# Fitting a nanobody to an acidic patch on an ADF-H domain

The starting design is a nanobody (VHH) of 124 residues, with all three of its binding loops resting on an ADF-H domain-containing protein from Saccharomycetales. Every structure and binding effect described here is computed, not measured.

Target sequence: MEALIYHIDTSSYEIKAETDVITSLEDLVDEVPDSSPRFILLSYPITLQDGRKSSPLVLVYFRPQTSTQEGKMLYAGAVELFRNKAGVSKVLDIDEEEELLDIPDLLQH

Starting nanobody: EVQLLESGGGEVQPGGSLRLSCAASGFTLGYRAMSWYRQAPGKQREWVSIIRRKGDTYYAESVKGRFTISRDNAKNTLYLQMSSLRAEDTAVYYCARRLSGIKNYDDERGVTYWGQGTLVTVKP

Computed backbone of the complex, before any changes:
Amino acid sequence: MEALIYHIDTSSYEIKAETDVITSLEDLVDEVPDSSPRFILLSYPITLQDGRKSSPLVLVYFRPQTSTQEGKMLYAGAVELFRNKAGVSKVLDIDEEEELLDIPDLLQH
Amino acid sequence: EVQLLESGGGEVQPGGSLRLSCAASGFTLGYRAMSWYRQAPGKQREWVSIIRRKGDTYYAESVKGRFTISRDNAKNTLYLQMSSLRAEDTAVYYCARRLSGIKNYDDERGVTYWGQGTLVTVKP
């Protein structure tokens, strides 16, 4: 699997990738902030019902419940633009970091 | 392959104590929401307790103050310390891994893996 974390720069309002590719869900959980939203582009390998393998690109909209209202509004205002520019059809809404570990099961539905 | 293997069940007198263990393999237990369930003969399986990644614990009302869930992340093992046992605690006890996002713990759709169970019998 591969994941990239993006944040909105509060001075420029640009959406910026963080520098490192993350290769495990455990590392992703350890990297996300406790109280600030993030956009996460995730490619996670799944096995389809017909036995074919796929690594679909999904947007994980990470918005911890402890985020400020300003932070939530900032990311809510940008999520559709980010989704369209990334070319992603599937969005997973995650509001606790431990739910990131649920993603493989969420993708099997 | 994910496996959950319970142990520590047995017969005990009323008021007695037992510690159940659940050895996990195929995943890092300390990152997951881990739980205990039980099923008495002829009854629906019911939630007993959960420990979440951050270490916060929750209990069914029927066991609060008597049961303690814990884990040893270095041993990849989940525990249930049971004390002040009563006849109604007689059941098969199951270790389970849960999705973190389903907060109704009685909702077994949140269980992703079950152990095989260990029998606890509290003598009448």

Residues are numbered sequentially along each chain, without an antibody numbering scheme.

The site is mostly helical and strongly acidic, with the target's V29 and L101 offering a little hydrophobic surface. In the nanobody's CDR1, Y31 and R32 cover the area around target E26, D30 and L101. In CDR2, R52, R53 and K54 form salt bridges among target D30, E96, E97 and E98. In CDR3, L99, S100 and G101 run along target E98, E99, D102 and D105, while the binder's K103 pairs with target E96.

Each step makes one or more replacements in the nanobody and compares the result with the baseline, the best design so far.

## Step 1: Y31N

Replacing Y31 in CDR1 with asparagine decreases predicted affinity. The tyrosine lies against target E26, D30 and L101 and hydrogen-bonds to D30, whereas the asparagine cannot be placed reliably. An amide can also form hydrogen bonds, but it probably lacks the ring's reach and broad surface. Y31 stays.

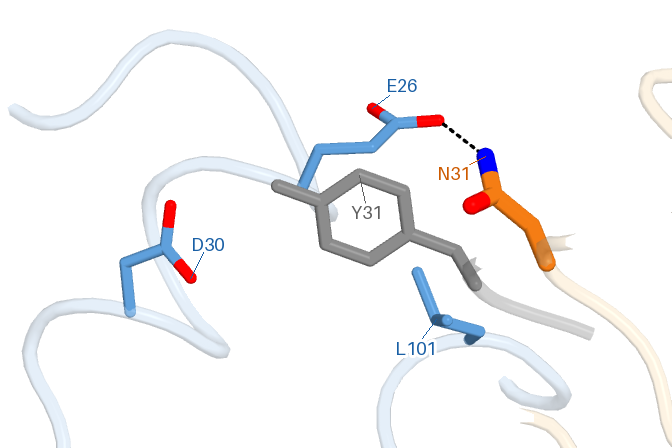
Y31N beside target E26, D30 and L101, with the old side chain in gray, the new one in orange and target residues in blue. These views use one predicted model apiece and draw its polar contacts as dashes; the text counts only contacts that most of the models share.

## Step 2: R52N

With R52N in CDR2, predicted affinity decreases sharply. The arginine forms salt bridges with target E96 and E98 and rests against E98. No dependable pose emerges for the variant, but a short, neutral asparagine would plausibly give up both the charge pairing and the packing. The baseline is unchanged.

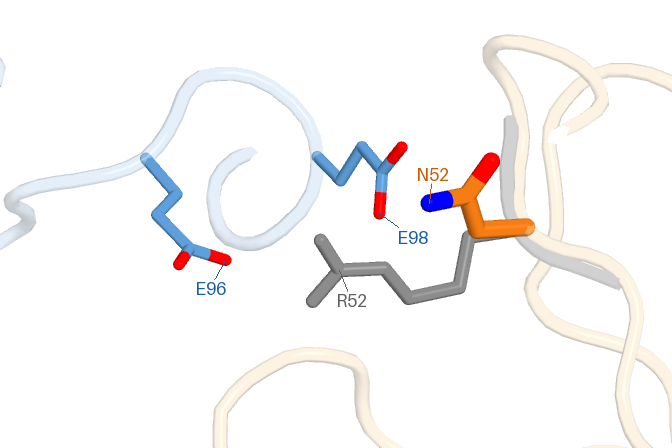
R52N with target E96 and E98.

## Step 3: L99T and K103L

Two CDR3 replacements, L99T and K103L, together bring a large decrease in predicted affinity. In the baseline, L99 leans on target D102 and D105, and K103 makes a salt bridge with target E96. The new contacts are uncertain. Threonine offers less nonpolar surface than leucine, and leucine cannot supply lysine's charge, so either replacement could be responsible. Neither is kept.

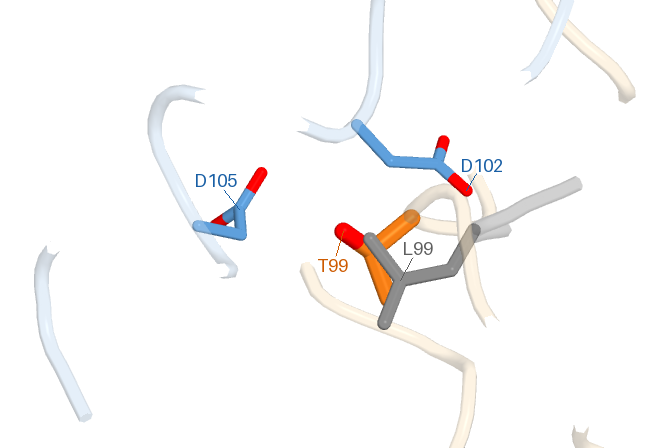
L99T near target D102 and D105, with the variant laid onto the earlier design's pose.

## Step 4: G101S

Predicted affinity decreases when G101 in CDR3 becomes serine. The glycine hydrogen-bonds to target D102 through its backbone, and the serine's position is unresolved. In principle serine could make the same bond, so the loss suggests that a side chain crowds this spot or disfavors a backbone shape that glycine adopts easily. The baseline keeps G101.

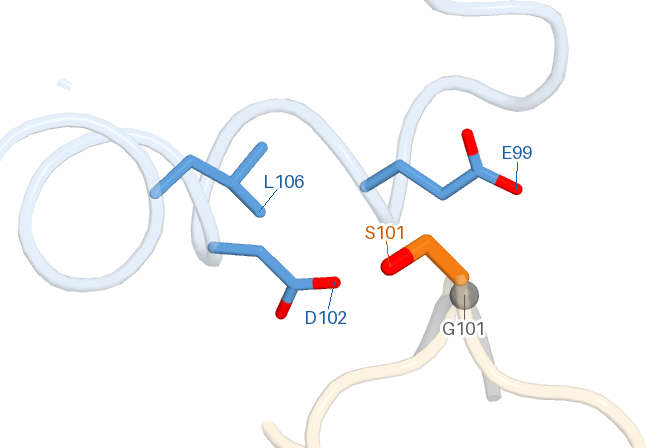
G101S among target E99, D102 and L106.

## Step 5: G101K

Lysine at the same position, G101K, also decreases predicted affinity and is set aside. A positive charge seems a natural partner for target D102, which bonds to the glycine's backbone, yet the model offers no trustworthy arrangement for it. Space or loop shape may matter more here than charge attraction.

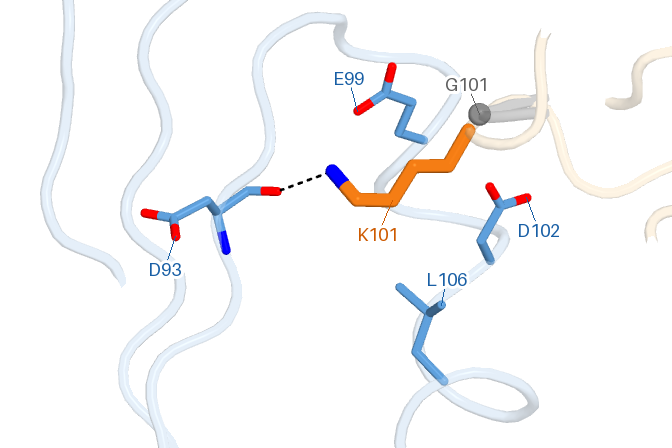
G101K with target D93, E99, D102 and L106.

## Step 6: R52E

R52E reverses a charge in CDR2, and predicted affinity decreases steeply. Where arginine pairs with target E96 and E98, glutamate would bring another carboxylate into an acidic cluster. Repulsion is a likely explanation, although there is no reliable pose to confirm it. The replacement is dropped.

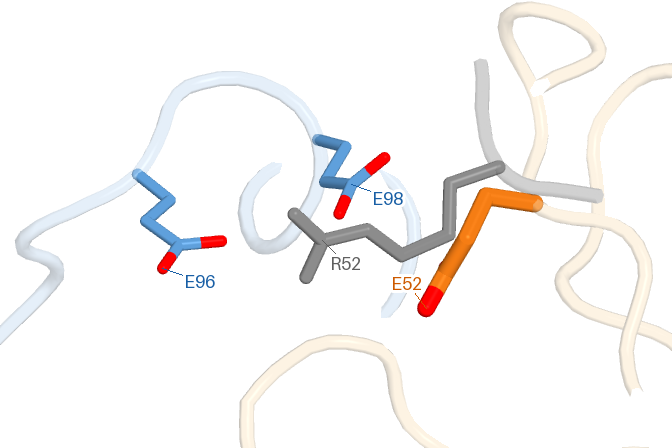
R52E next to target E96 and E98.

## Step 7: G101D

Putting aspartate into CDR3 with G101D causes a large decrease in predicted affinity. Whether the backbone bond to target D102 survives is unclear, since the variant's placement is uncertain. The loss exceeds those for serine and lysine, which would fit a general cost for adding a side chain, compounded by repulsion from the target's acids. Glycine remains.

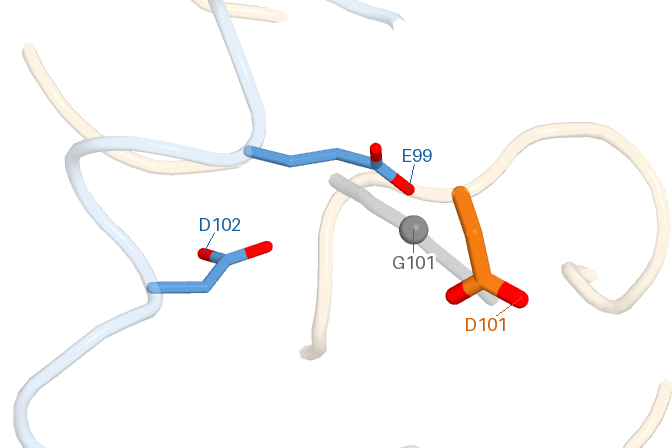
G101D beside target E99 and D102.

## Step 8: L99I and G101A

Combining L99I and G101A in CDR3 decreases predicted affinity, so the baseline stands. Both original residues touch target D102, and the leucine also meets target D105; neither new residue is located with confidence. The alanine fits the pattern of other replacements at binder position 101, but isoleucine branches closer to the backbone than leucine and may carry its own cost.

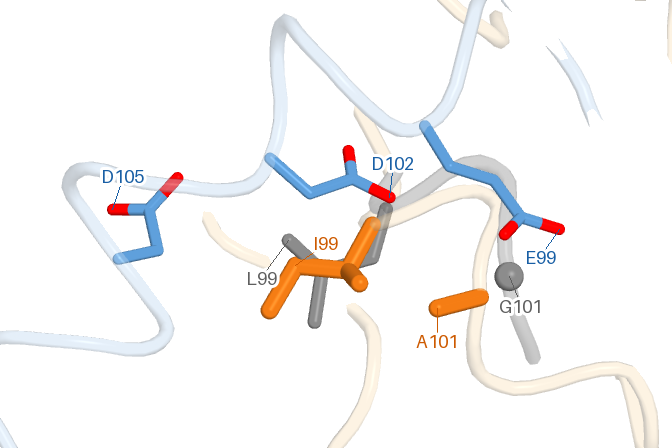
L99I and G101A with target E99, D102 and D105.

## Step 9: R97S

At the base of CDR3, R97S greatly decreases predicted affinity. The contacts do not explain this: the binder's R97 has no consistent contact with the target, and the serine variant has no clear pose. The arginine might support the loop's shape or contribute favorable charge from a distance. It stays in place.

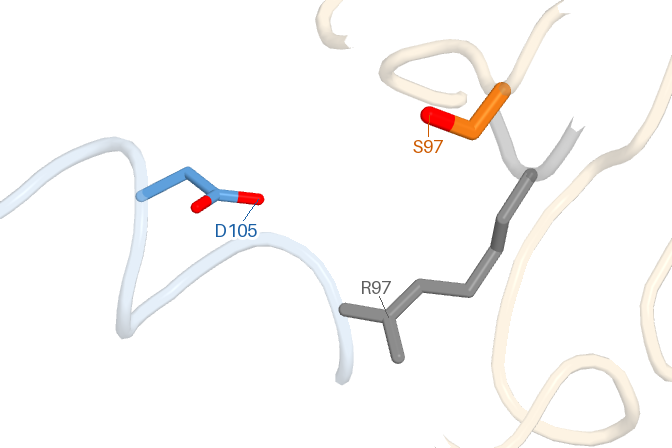
R97S shown with target D105.

## Step 10: S100A

S100A removes a hydroxyl from CDR3, and predicted affinity increases. Alanine does just what serine does, sitting against target E98 and E99 while its backbone hydrogen-bonds to target D102, so the contacts alone do not account for the gain. One possibility is that the hydroxyl gives up water on binding without finding a partner in return, a cost that a methyl group avoids. A100 joins the baseline.

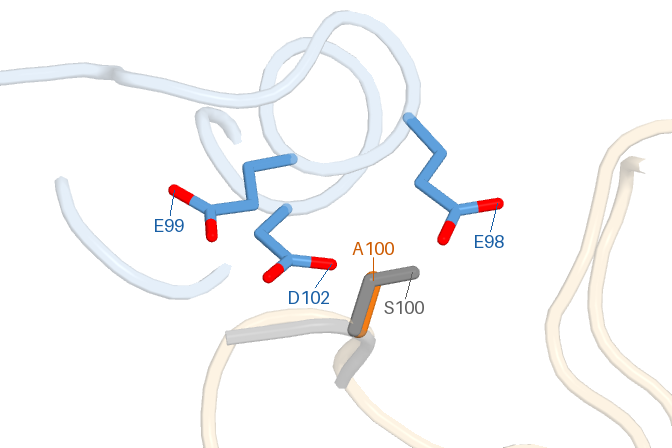
S100A against target E98, E99 and D102.

## Step 11: K54N and L99R

Predicted affinity decreases markedly when K54N in CDR2 is paired with L99R in CDR3. The first removes the charge that pairs with target E97, and the second replaces the leucine lying against target D102 and D105. The new geometry is undetermined, and the effects cannot be separated. Net charge is unchanged, which suggests that the placement and shape of side chains matter. Both replacements are discarded.

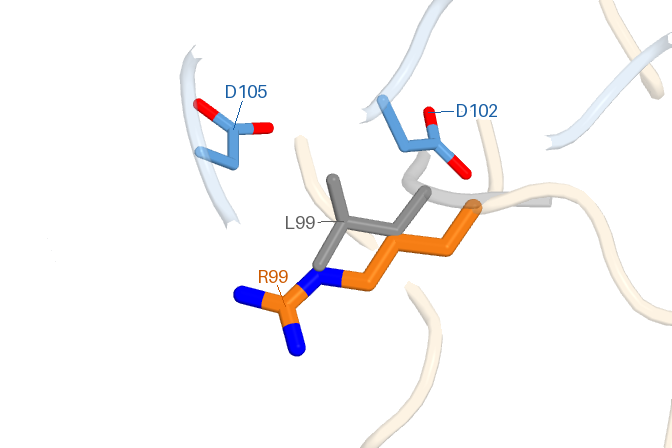
L99R near target D102 and D105.

## Step 12: R32Y

Exchanging arginine for tyrosine in CDR1, R32Y, increases predicted affinity. The arginine touches target L101 and hydrogen-bonds to its backbone. Tyrosine keeps the packing but hydrogen-bonds to target E26 instead, and the binder's neighboring Y31 loses its own contact with L101. An aromatic ring may simply be a better cover for this hydrophobic spot. The baseline now carries Y32 and A100.

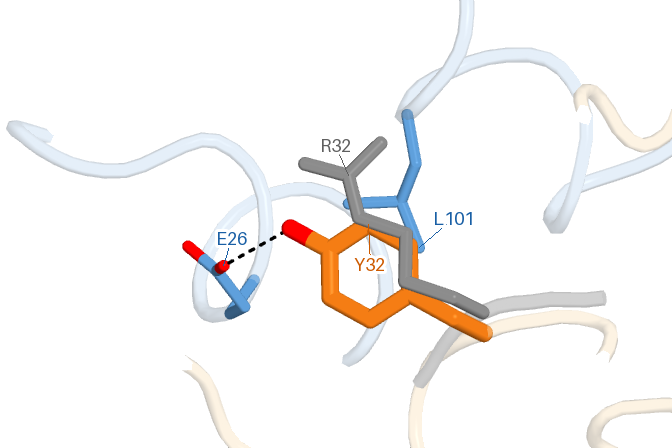
R32Y with target E26 and L101.

## Step 13: L99K

On its own, L99K in CDR3 produces a large decrease in predicted affinity. Leucine's partners, target D102 and D105, are both acidic, but lysine finds no well-defined position beside them. Perhaps the site depends on leucine's particular branched, nonpolar shape. That would agree with the paired replacements containing threonine, isoleucine or arginine here, though only lysine is tested alone. L99 is retained.

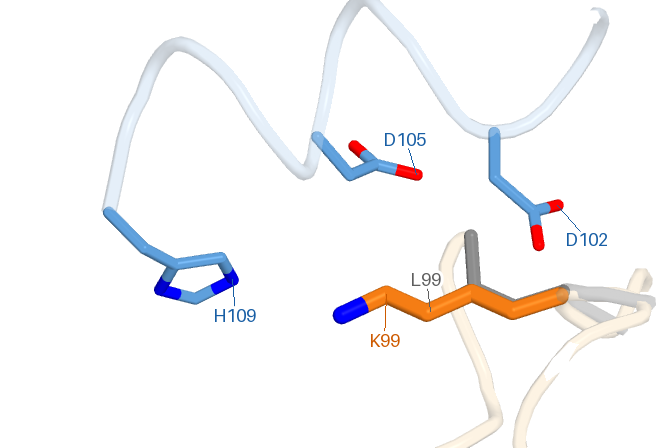
L99K alongside target D102, D105 and H109.

## Step 14: Y31F

Y31F takes the hydroxyl off a CDR1 ring, and predicted affinity decreases. Phenylalanine still lies against target E26 and D30, but the hydrogen bond to D30 is gone. With the packing preserved, this comparison points to the hydroxyl as useful in itself. Tyrosine stays.

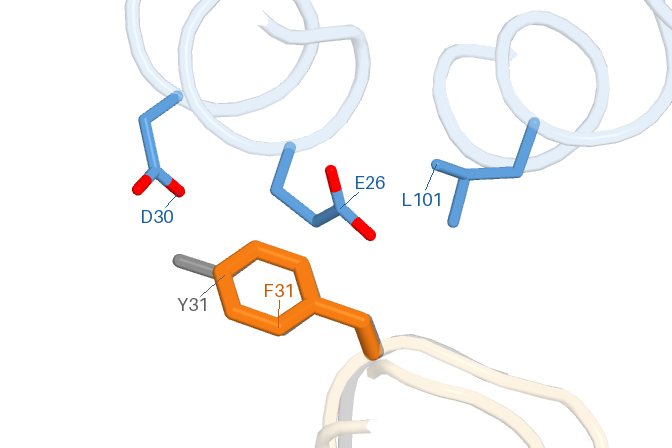
Y31F beside target E26, D30 and L101.

## Step 15: R52T

A decrease in predicted affinity follows R52T in CDR2. Arginine's salt bridges to target E96 and E98 disappear, and its packing against E98 shrinks to a glancing touch. Threonine appears too short to engage these glutamates, and it is not carried forward.

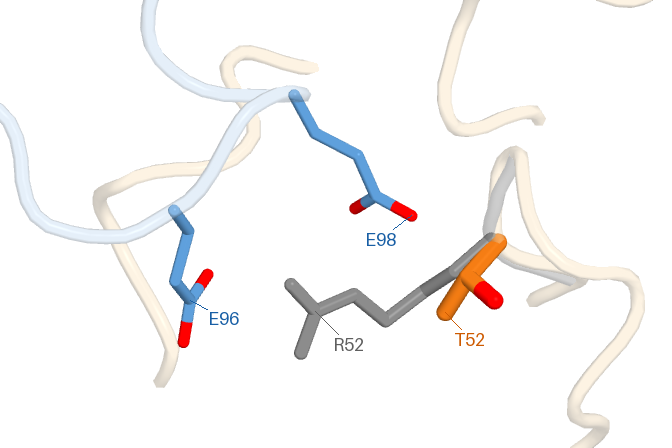
R52T with target E96 and E98.

## Step 16: R52H and R53K

Made together in CDR2, R52H and R53K increase predicted affinity. H52 gives up arginine's salt bridges but still rests on target E98 and hydrogen-bonds to it. K53 loses the salt bridge to target D30, keeps the one to target E97 and still lies against target V29 and E98. Its backbone also bonds to E98, a contact present at the start but absent from the baseline entering this step.

Nearby, the binder's Y31 now reaches target V29, and its A33 gains a backbone hydrogen bond to target E98. The smaller side chains may let both loops settle closer, though neither replacement can be credited alone. Both enter the baseline.

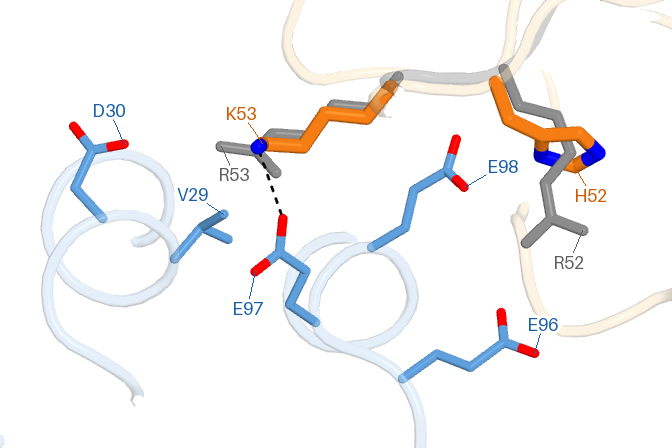
R52H and R53K among target V29, D30, E96, E97 and E98.

## Step 17: Y31R

With Y31R in CDR1, predicted affinity decreases sharply. The baseline tyrosine spreads across target E26, V29 and D30 and hydrogen-bonds to D30, while arginine yields no convincing pose. Despite its complementary charge, a flexible chain probably cannot stand in for a flat ring tipped with a hydroxyl. Y31 is kept.

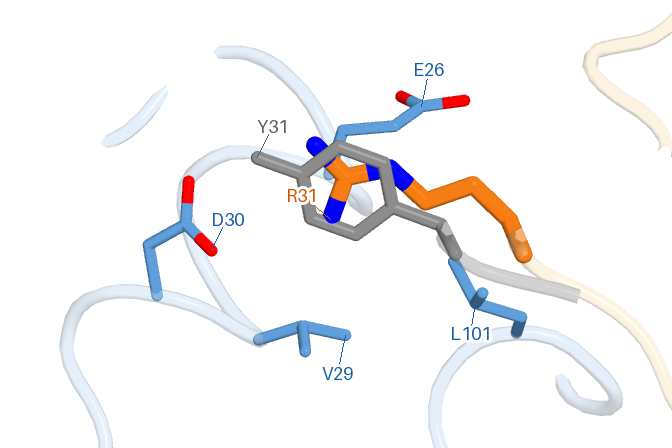
Y31R with target E26, V29, D30 and L101.

## The resulting design

The best design is the baseline from step 16, carrying R32Y, R52H, R53K and S100A. Its predicted affinity is far higher than that of the starting nanobody, and its interface is modelled with confidence.

Final nanobody: EVQLLESGGGEVQPGGSLRLSCAASGFTLGYYAMSWYRQAPGKQREWVSIIHKKGDTYYAESVKGRFTISRDNAKNTLYLQMSSLRAEDTAVYYCARRLAGIKNYDDERGVTYWGQGTLVTVKP

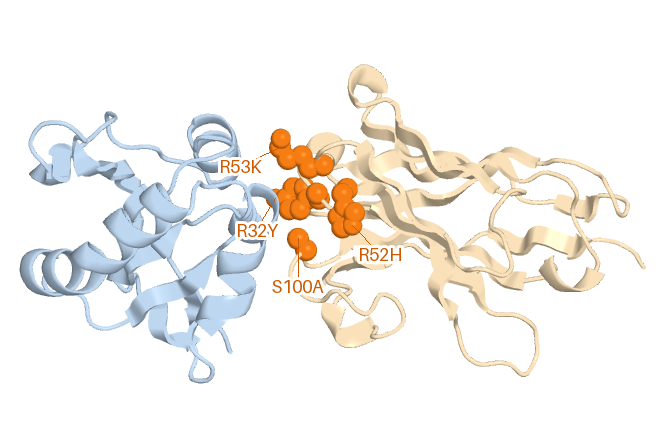
The whole final complex, with the target in pale blue, the binder in pale orange and the side chains that differ from the start as orange spheres.

## What this target wants from a binder

In CDR1, the predictions favor tyrosines at positions 31 and 32. Y31 supplies a ring over target E26, V29 and D30 and a hydroxyl for D30. Y32 covers target L101; its hydrogen bond to target E26 is absent from the final model, so packing looks like its steadier role.

In CDR2, they favor H52 and K53 as a pair, hydrogen-bonding to target E98 and forming a salt bridge with target E97. The binder's K54 also rests against E97, in the end without a salt bridge. Asparagine, threonine and glutamate at position 52 all lower predicted affinity.

In CDR3, the preferred pattern is leucine at 99, a small alanine at 100 and glycine at 101, with the loop's backbone bonding to target D102. The binder's R97 is worth keeping despite having no steady contact, and its K103 maintains a salt bridge to target E96, though it is never tested alone.

The predictions argue against acidic residues at binder positions 52 and 101, and against every side chain tried at 101. They also warn against adding positive charge just because the target is acidic: arginine at binder position 31 and lysine at 99 or 101 all lower predicted affinity. What they favor is well-placed lysines, surrounded by aromatic packing and backbone hydrogen bonds.